User: A loop tyrosine on this HicB-family protein, a predicted RNase H-fold nuclease from Gammaproteobacteria, touches both chains of an antibody Fv. What surrounds it?

Target: MNVRYSVLIRWSDGDQCYVASLSEFGPYAHTHGQTYEEALTNAKEALALLIEDTRPLPEPQTYRAGEPASRFTA

Starting Fv: VH: QVQLEQSGAEVKKPGSSVKVSCKASGPFKNNNYVSWVRQAPGQGLEWMGRIIPVFGYPNYAQKFQGRVTFTADKSTATSYMELRSLKSEDTAVYYCARINMTLSSLESTVWGLGTTVTVSS VL: DIVMTQSPLSLPVIPGEPASISCRSSQSVLDFNGNNFLDWYLQKPGQSPQLLIYLASNRASGVPDRFSGSGSGTDFTLTISRVEAEDVGVYYCLQQLYGHSYTFGGGTKLEIK

Modelled complex:
């Protein structure tokens, strides 16, 4: 399935790992990894599972040119 | 509406372990997680951690790190909380809660009725 | 851990009058996406907790509109516009900022005078 959902990966000092956020699926939808690559792999697996069970599917929040940088980090 | 059935009350000795179950009346959904919260007699609520079936591993409160294990069995719609090396201070009512990660779903947050664990010598 | 401080600890009210409960966090609970990870729960006598407000200001399903939440960052308020007898119980704020242990406030007991 070719879906256009976002993954945002950031370091968490509290968990001592990289946290991958799947914000279209809600503010609680996170996974993690000890590397960027692990966090991304886990995020793609979680995304596939969320797509399976989430109805209706949320609208993808795709990149829009000219948007302020702070909105992309939020 | 989904209901959560928790296992019965337990009396335990210091140093032992307890495993509390939390069974949902309907199937697990990948967009749900289970939180565990306890309440000592006459005290406030204390968060112990959560397990997110989609992500495959739990997040524990630092106070309980190393002493608690959360697991989930999707085929039986049951979550488990095991607390080891019990102390008298662990005497409490233990709650499970099923929470929808998306919050845009029609499903509401559901709490179990609690499981009383008494730790005494 | 993020410490959550509630005030008052006890709140006697006359039915029909408003009530206000404060919750302050030791660190901001505002995440990078602009969400305030602050929830409000009510535990009625002899019952399990129930969610009232999530993400600081959103009412959970089935919660009467006399309940409202406000605030951002470190200072939050739960307001009950007209207290009813069924509102008695202990109110808890909860911070759920990912990457931290989640923590409850100490509770505010609402009682009828």
């Amino acid at each position: 399935m070719n879906v256009r959902y976002s993954v945002l990966i950031r370091w968490s000092d509290g968990d001592q790992c990289y946290v991958a956020s799947l914000s279209e699926f809600g503010p609680y939808a996170h996974t993690h990894g000890q590397t960027y690559e692990e966090a991304l792999t886990n995020a793609k697996e979680a995304l596939a599972l969320l797509i399976e069970d989430t109805r209706p599917l949320p609208e993808p929040q795709t990149y829009r040119a000219g948007e302020p940088a702070s909105r992309f980090t939020a | 509406q989904v209901q959560l059935e928790q296992s019965g009350a337990e009396v335990k000795k210091p140093g032992s372990s307890v495993k509390v179950s939390c069974k949902a009346s309907g199937p697990f959904k990948n967009n749900n997680y289970v939180s565990w919260v306890r309440q000592a007699p006459g005290q406030g609520l204390e968060w112990m951690g959560r397990i997110i079936p989609v992500f495959g591993y739990p997040n524990y409160a630092q106070k309980f790190q190393g002493r608690v294990t959360f697991t989930a069995d999707k085929s039986t719609a049951t979550s488990y909380m095991e607390l080891r090396s019990l102390k008298s201070e662990d005497t409490a009512v233990y709650y499970c809660a099923r929470i929808n990660m998306t919050l845009s779903s029609l499903e509401s947050t559901v709490w179990g009725l609690g499981t009383t664990v008494t730790v005494s010598s | 851990d993020i410490v959550m401080t509630q005030s008052p600890l006890s709140l006697p009210v006359i039915p029909g009058e408003p009530a206000s409960i404060s919750c302050r966090s030791s660190q901001s609970v505002l995440d990078f996406n602009g969400n305030n990870f602050l929830d409000w729960y009510l535990q009625k006598p002899g019952q399990s907790p129930q969610l009232l407000i999530y993400l600081a200001s959103n009412r959970a399903s089935g919660v009467p509109d006399r309940f409202s939440g406000s605030g951002s960052g470190t200072d939050f308020t739960l307001t009950i516009s007209r207290v009813e007898a069924e509102d008695v119980g202990v109110y808890y704020c909860l911070q759920q900022l990912y990457g931290h242990s989640y923590t409850f406030g100490g509770g505010t007991k609402l009682e009828i005078k």

Expert: That is Tyr28, which lies against H:Tyr33, H:Met101, H:Leu103 and L:Phe37. The heavy chain also meets a helix bearing Ala46, Leu49 and Asp53, while the light chain reaches strand residues Arg10, Val19 and His30. H: and L: mark the antibody chains, each numbered sequentially, and unprefixed residues are the target's. All structures and binding verdicts here are computed, not measured.

User: What does H:F55L+H:Y57S do in CDR-H2?

Expert: It is predicted to be neutral, so the starting design remains the parent. H:Phe55 rests on Thr31 and Ala46, whereas the smaller leucine leans on Glu45. Serine, like the tyrosine it replaces, only grazes the target.

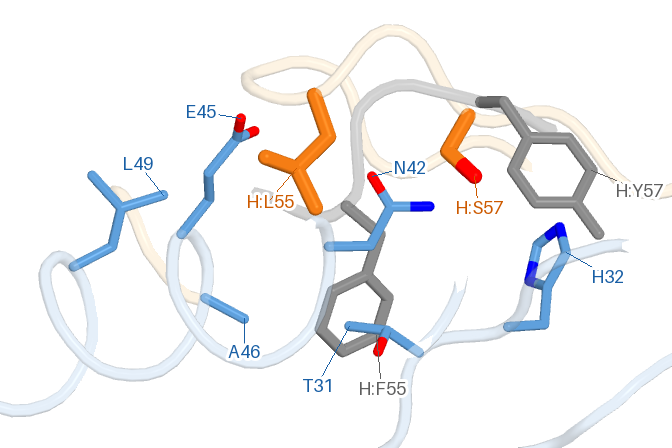
H:F55L+H:Y57S near Thr31, Glu45 and Ala46, with the old binder overlaid on the new pose, old side chains gray, new ones orange and target residues blue. Only one of the repeated predictions is pictured each time, with dashes for its possible hydrogen bonds; only those that persist from model to model count as bonds in the text.

User: And H:Y57H alone?

Expert: It ranks better and becomes the parent. Where tyrosine brushes His32, histidine packs against the helix residue Asn42 and hydrogen bonds to it. The compact polar ring may suit that amide, though the bond need not be the cause.

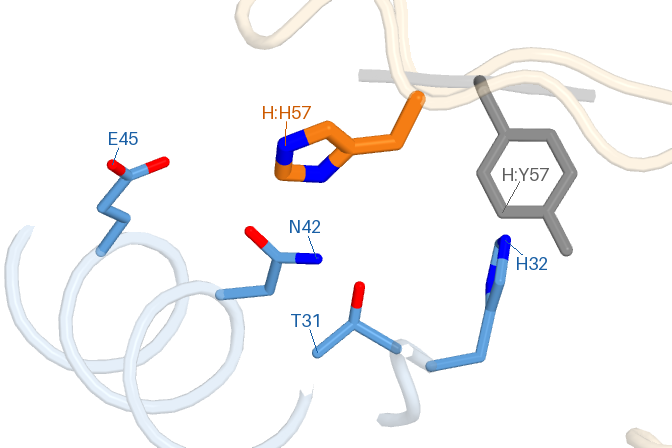
H:Y57H beside His32 and Asn42.

User: How about H:N30K+L:G99I, in CDR-H1 and CDR-L3?

Expert: The modelled interaction gets stronger, and both carry forward. Lysine keeps asparagine's contacts with Leu49 and Asp53. Glycine offers only backbone bonds, to Ser12 and Asp15, while isoleucine retains a bond to Asp15 and packs against it, His30 and His32. Filling that space plausibly helps, but neither change is tested alone.

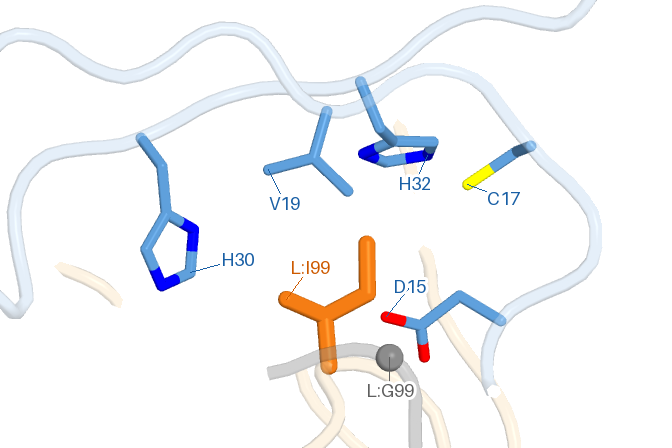
L:G99I among Asp15, His30 and His32, with the old binder overlaid on the new pose.

User: What about L:F37Y+L:H100S?

Expert: It ranks level with the parent, which stays. In CDR-L1, tyrosine keeps phenylalanine's packing on Pro27 and Tyr28 and adds a hydrogen bond to the Pro27 backbone. In CDR-L3, serine still bonds to Asp15 but gives up histidine's packing there and its bond to Gly14. Gain and loss may cancel, or both may be minor.

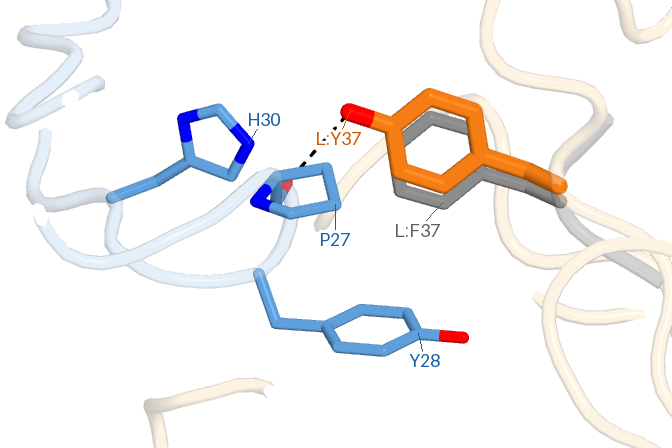
L:F37Y next to Pro27 and Tyr28.

User: And H:N31Q+L:F32M?

Expert: Computed binding holds steady, so neither is kept. Glutamine extends asparagine's Leu50 contact to Asp53, and nearby H:Lys30 forms a salt bridge with Glu52. In CDR-L1, methionine keeps phenylalanine's contact with Arg10 but loses those with Arg71 and Phe72.

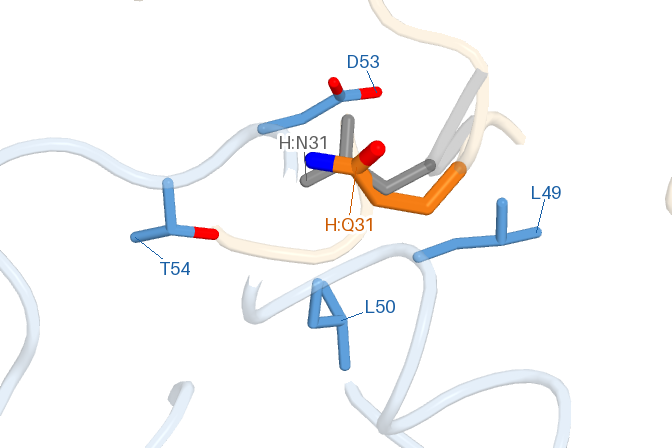
H:N31Q near Leu50 and Asp53.

User: What happens with L:D39Q+L:Y98D?

Expert: It scores far below the parent and is dropped. No reliable pose emerges, so the new contacts are unknown. In the parent, L:Asp39 hydrogen bonds to Tyr28, and L:Tyr98 covers Gly14 and Asp15. An aspartate there might repel Asp15, but losing the Tyr28 bond could also matter.

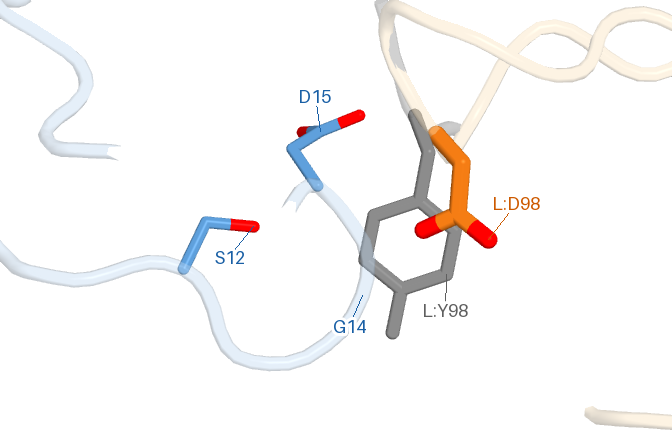
L:Y98D near Gly14 and Asp15, with the variant placed on the parent's pose.

User: What about L:I99H?

Expert: Computed binding goes down, and isoleucine stays. Histidine touches the same Asp15, His30 and His32, yet H:Tyr33 loses its bonds to the Tyr28 and His30 backbones, and H:Lys29 its bond to Asp53. Perhaps the flat polar ring fits differently and shifts the heavy chain.

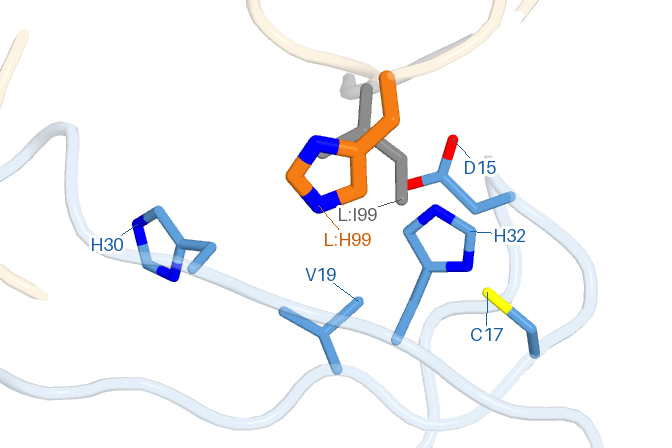
L:I99H beside Asp15, His30 and His32.

User: And H:H57Y+L:Y98W?

Expert: The pair ranks worse and is discarded. The restored tyrosine packs and hydrogen bonds with Asn42, which histidine only skims in this parent, so that bond is no guarantee of improvement. Tryptophan covers Gly14 and Asp15 as L:Tyr98 does, while L:Phe32 leaves Arg10. Either change could be responsible.

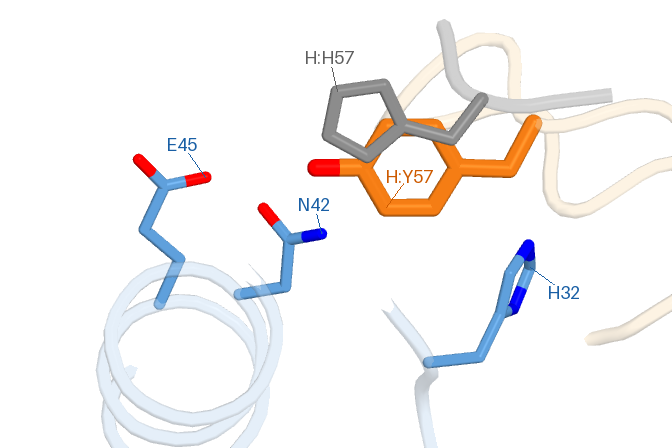
H:H57Y near His32 and Asn42.

User: What does H:R50I do in CDR-H2?

Expert: It is predicted to be deleterious, so arginine stays. Arginine only brushes His30 and His32, and isoleucine makes no lasting contact. Farther away, CDR-H1 loses bonds to Asp53 and packing on Leu50, suggesting that the long, charged side chain supports the pose indirectly.

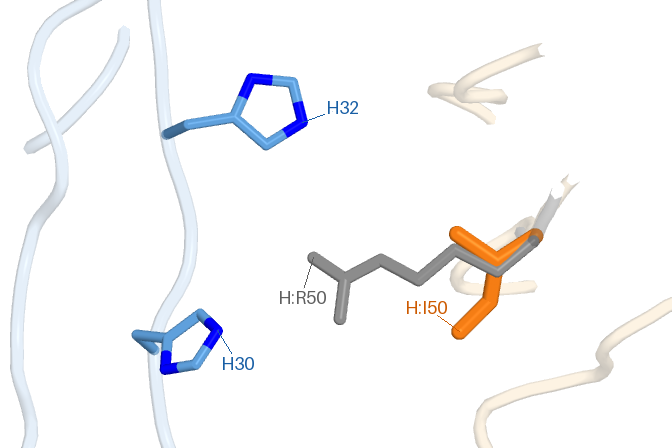
H:R50I facing His30 and His32.

User: How does H:N31T+H:T102S fare?

Expert: It scores above the parent and replaces it. Asparagine touches Leu50, whereas threonine spans Leu49, Leu50 and Asp53 and bonds to Asp53 through its backbone. Its methyl group plausibly suits those leucines. In CDR-H3, serine keeps the Phe25 contact, while H:Met101 and H:Leu103 gain backbone-to-backbone bonds with Ala29 and Phe25. H:Tyr33 loses its bonds to the target backbone. The credit cannot be divided.

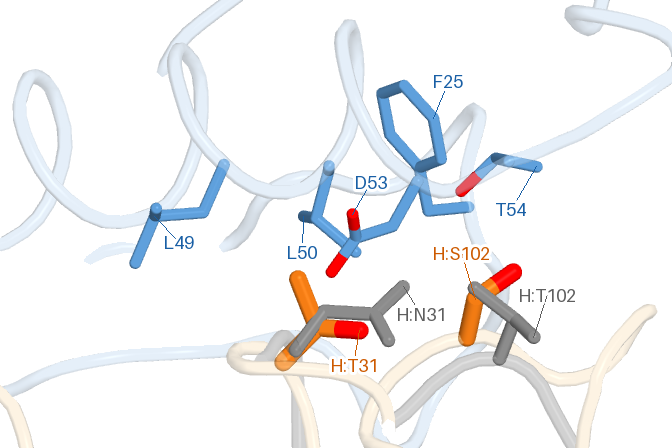
H:N31T+H:T102S with Phe25, Leu49, Leu50 and Asp53.

User: And H:R50Y+L:I99M?

Expert: The modelled interaction gets weaker, leaving the parent in place. Tyrosine skims His30 but misses arginine's light touch on His32. Methionine reproduces isoleucine's contacts, though L:Gln96 lets go of Tyr28. Both positions have already fared worse when changed singly, so either could contribute.

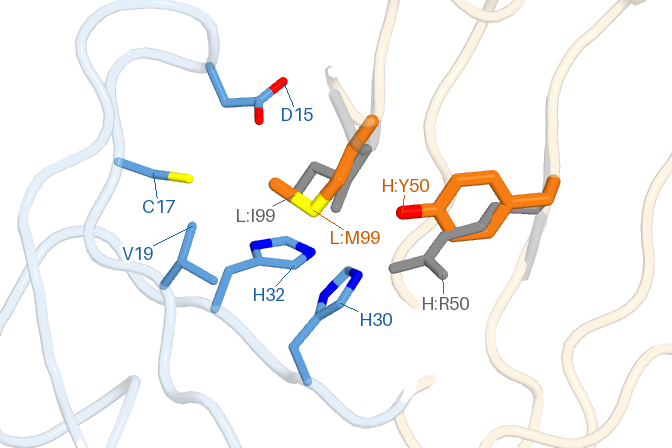
H:R50Y+L:I99M around Asp15, His30 and His32.

User: What about H:K29L+H:I99Q+H:S104P?

Expert: Computed binding goes up, and all three are kept. Leucine retains lysine's packing on Asp53 without its hydrogen bond. In CDR-H3, glutamine reaches Tyr28, where isoleucine has no stable contact, and proline presses on Thr54, which serine hardly meets. H:Ser102 gains a bond to Thr54, and H:Tyr33 recovers its bonds. Proline may steady the loop, though its share is unknown.

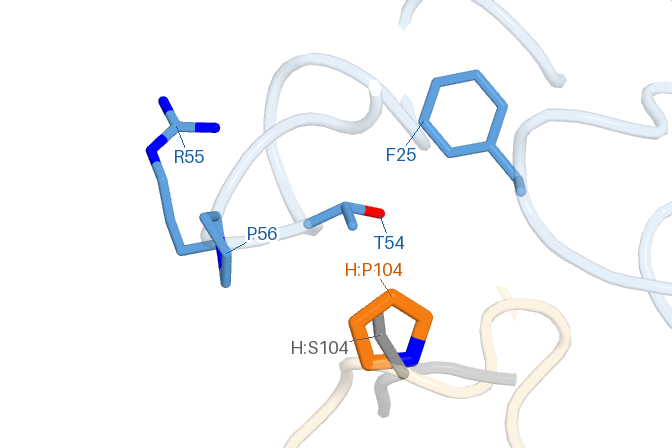
H:S104P near Phe25 and Thr54.

User: And H:P104R+L:I99T?

Expert: This is predicted to be deleterious, and neither is kept. Arginine trades proline's Thr54 contact for Pro58, and H:Ser102 loses its Thr54 bond. Threonine adds a hydrogen bond to Asp15 but no longer reaches Val19 or His32. Lost packing at either site may outweigh the polar gain.

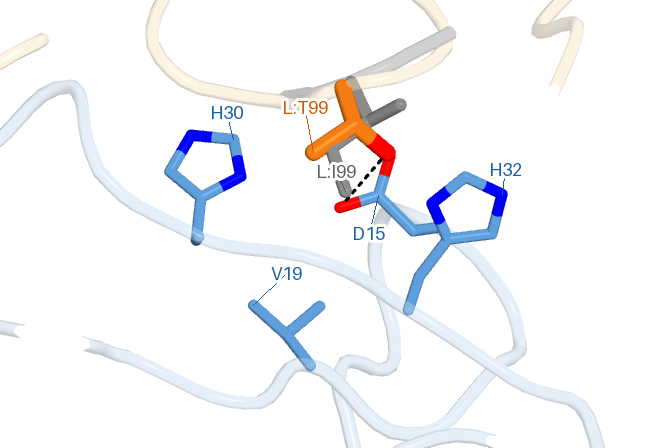
L:I99T with Asp15, Val19, His30 and His32.

User: What comes of H:I52V+H:H57W?

Expert: It ranks better and becomes the parent. Neither isoleucine nor valine at H:52 holds a target contact. Tryptophan lies across Thr31 and Asn42, where histidine only grazes Asn42, and H:Tyr33 gains packing on Tyr28. The broad ring is a plausible cause, but valine could help by making room.

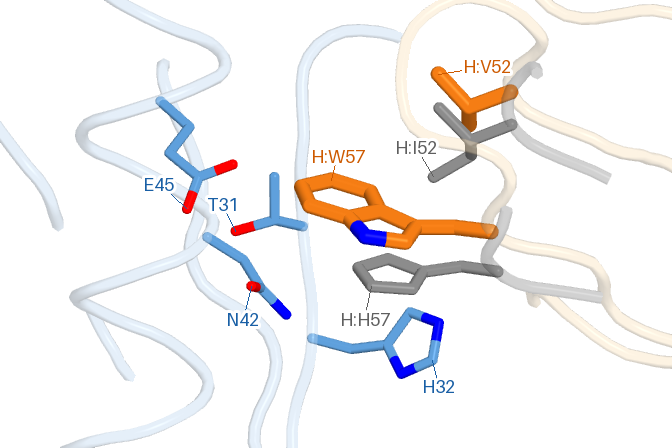
H:I52V+H:H57W near Thr31 and Asn42.

User: And L:N33E+L:F37Y in CDR-L1?

Expert: The pair is predicted to be neutral, so the parent stands. Glutamate hydrogen bonds to Ser23, which asparagine only brushes, and tyrosine again adds a bond to the Pro27 backbone. Meanwhile, H:Lys30 loses a salt bridge with Glu52, and H:Met101 its Ala29 bond.

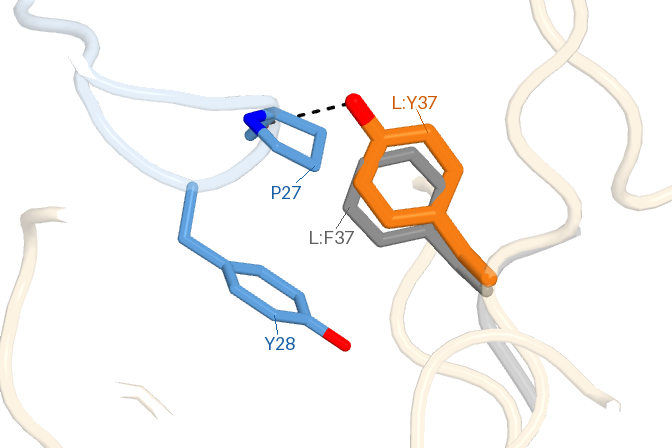
L:F37Y against Pro27 and Tyr28.

User: Which design is best overall, and what does this target want?

Expert: The design from the H:I52V+H:H57W trial ranks far better than the start, with a confidently predicted interface. It also carries H:K29L+H:N30K+H:N31T+H:I99Q+H:T102S+H:S104P+L:G99I.

Its sequence: VH: QVQLEQSGAEVKKPGSSVKVSCKASGPFLKTNYVSWVRQAPGQGLEWMGRIVPVFGWPNYAQKFQGRVTFTADKSTATSYMELRSLKSEDTAVYYCARQNMSLPSLESTVWGLGTTVTVSS VL: DIVMTQSPLSLPVIPGEPASISCRSSQSVLDFNGNNFLDWYLQKPGQSPQLLIYLASNRASGVPDRFSGSGSGTDFTLTISRVEAEDVGVYYCLQQLYIHSYTFGGGTKLEIK

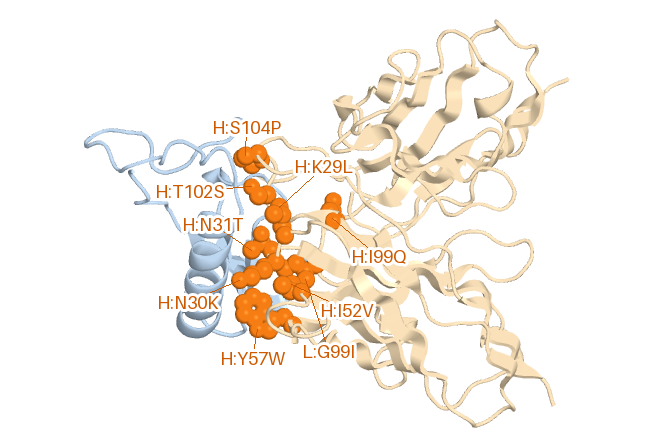
The final complex, with the target pale blue, the binder pale orange and side chains differing from the start as orange spheres.

The predictions favor surrounding Pro27 and Tyr28 with aromatic and aliphatic side chains, as at H:Tyr33, H:Leu103, L:Phe37 and L:Leu55. CDR-H3 bonds to the neighboring backbone, with compact H:Ser102 and H:Pro104 against Phe25 and Thr54.

Along the helix, they favor broad rings at H:Trp57 and H:Phe55, threonine at H:31 beside the leucines, and lysine at H:30 near Glu52. Around Asp15, His30 and His32, they favor branched, nonpolar L:Ile99, flanked by L:Tyr98. Several of these preferences rest on combined changes.

The clearest things to avoid are histidine at L:99, isoleucine in place of H:Arg50, and above all L:D39Q+L:Y98D together. Extra hydrogen bonds, such as those from L:Tyr37 or L:Glu33, bring no predicted gain in the combinations tried.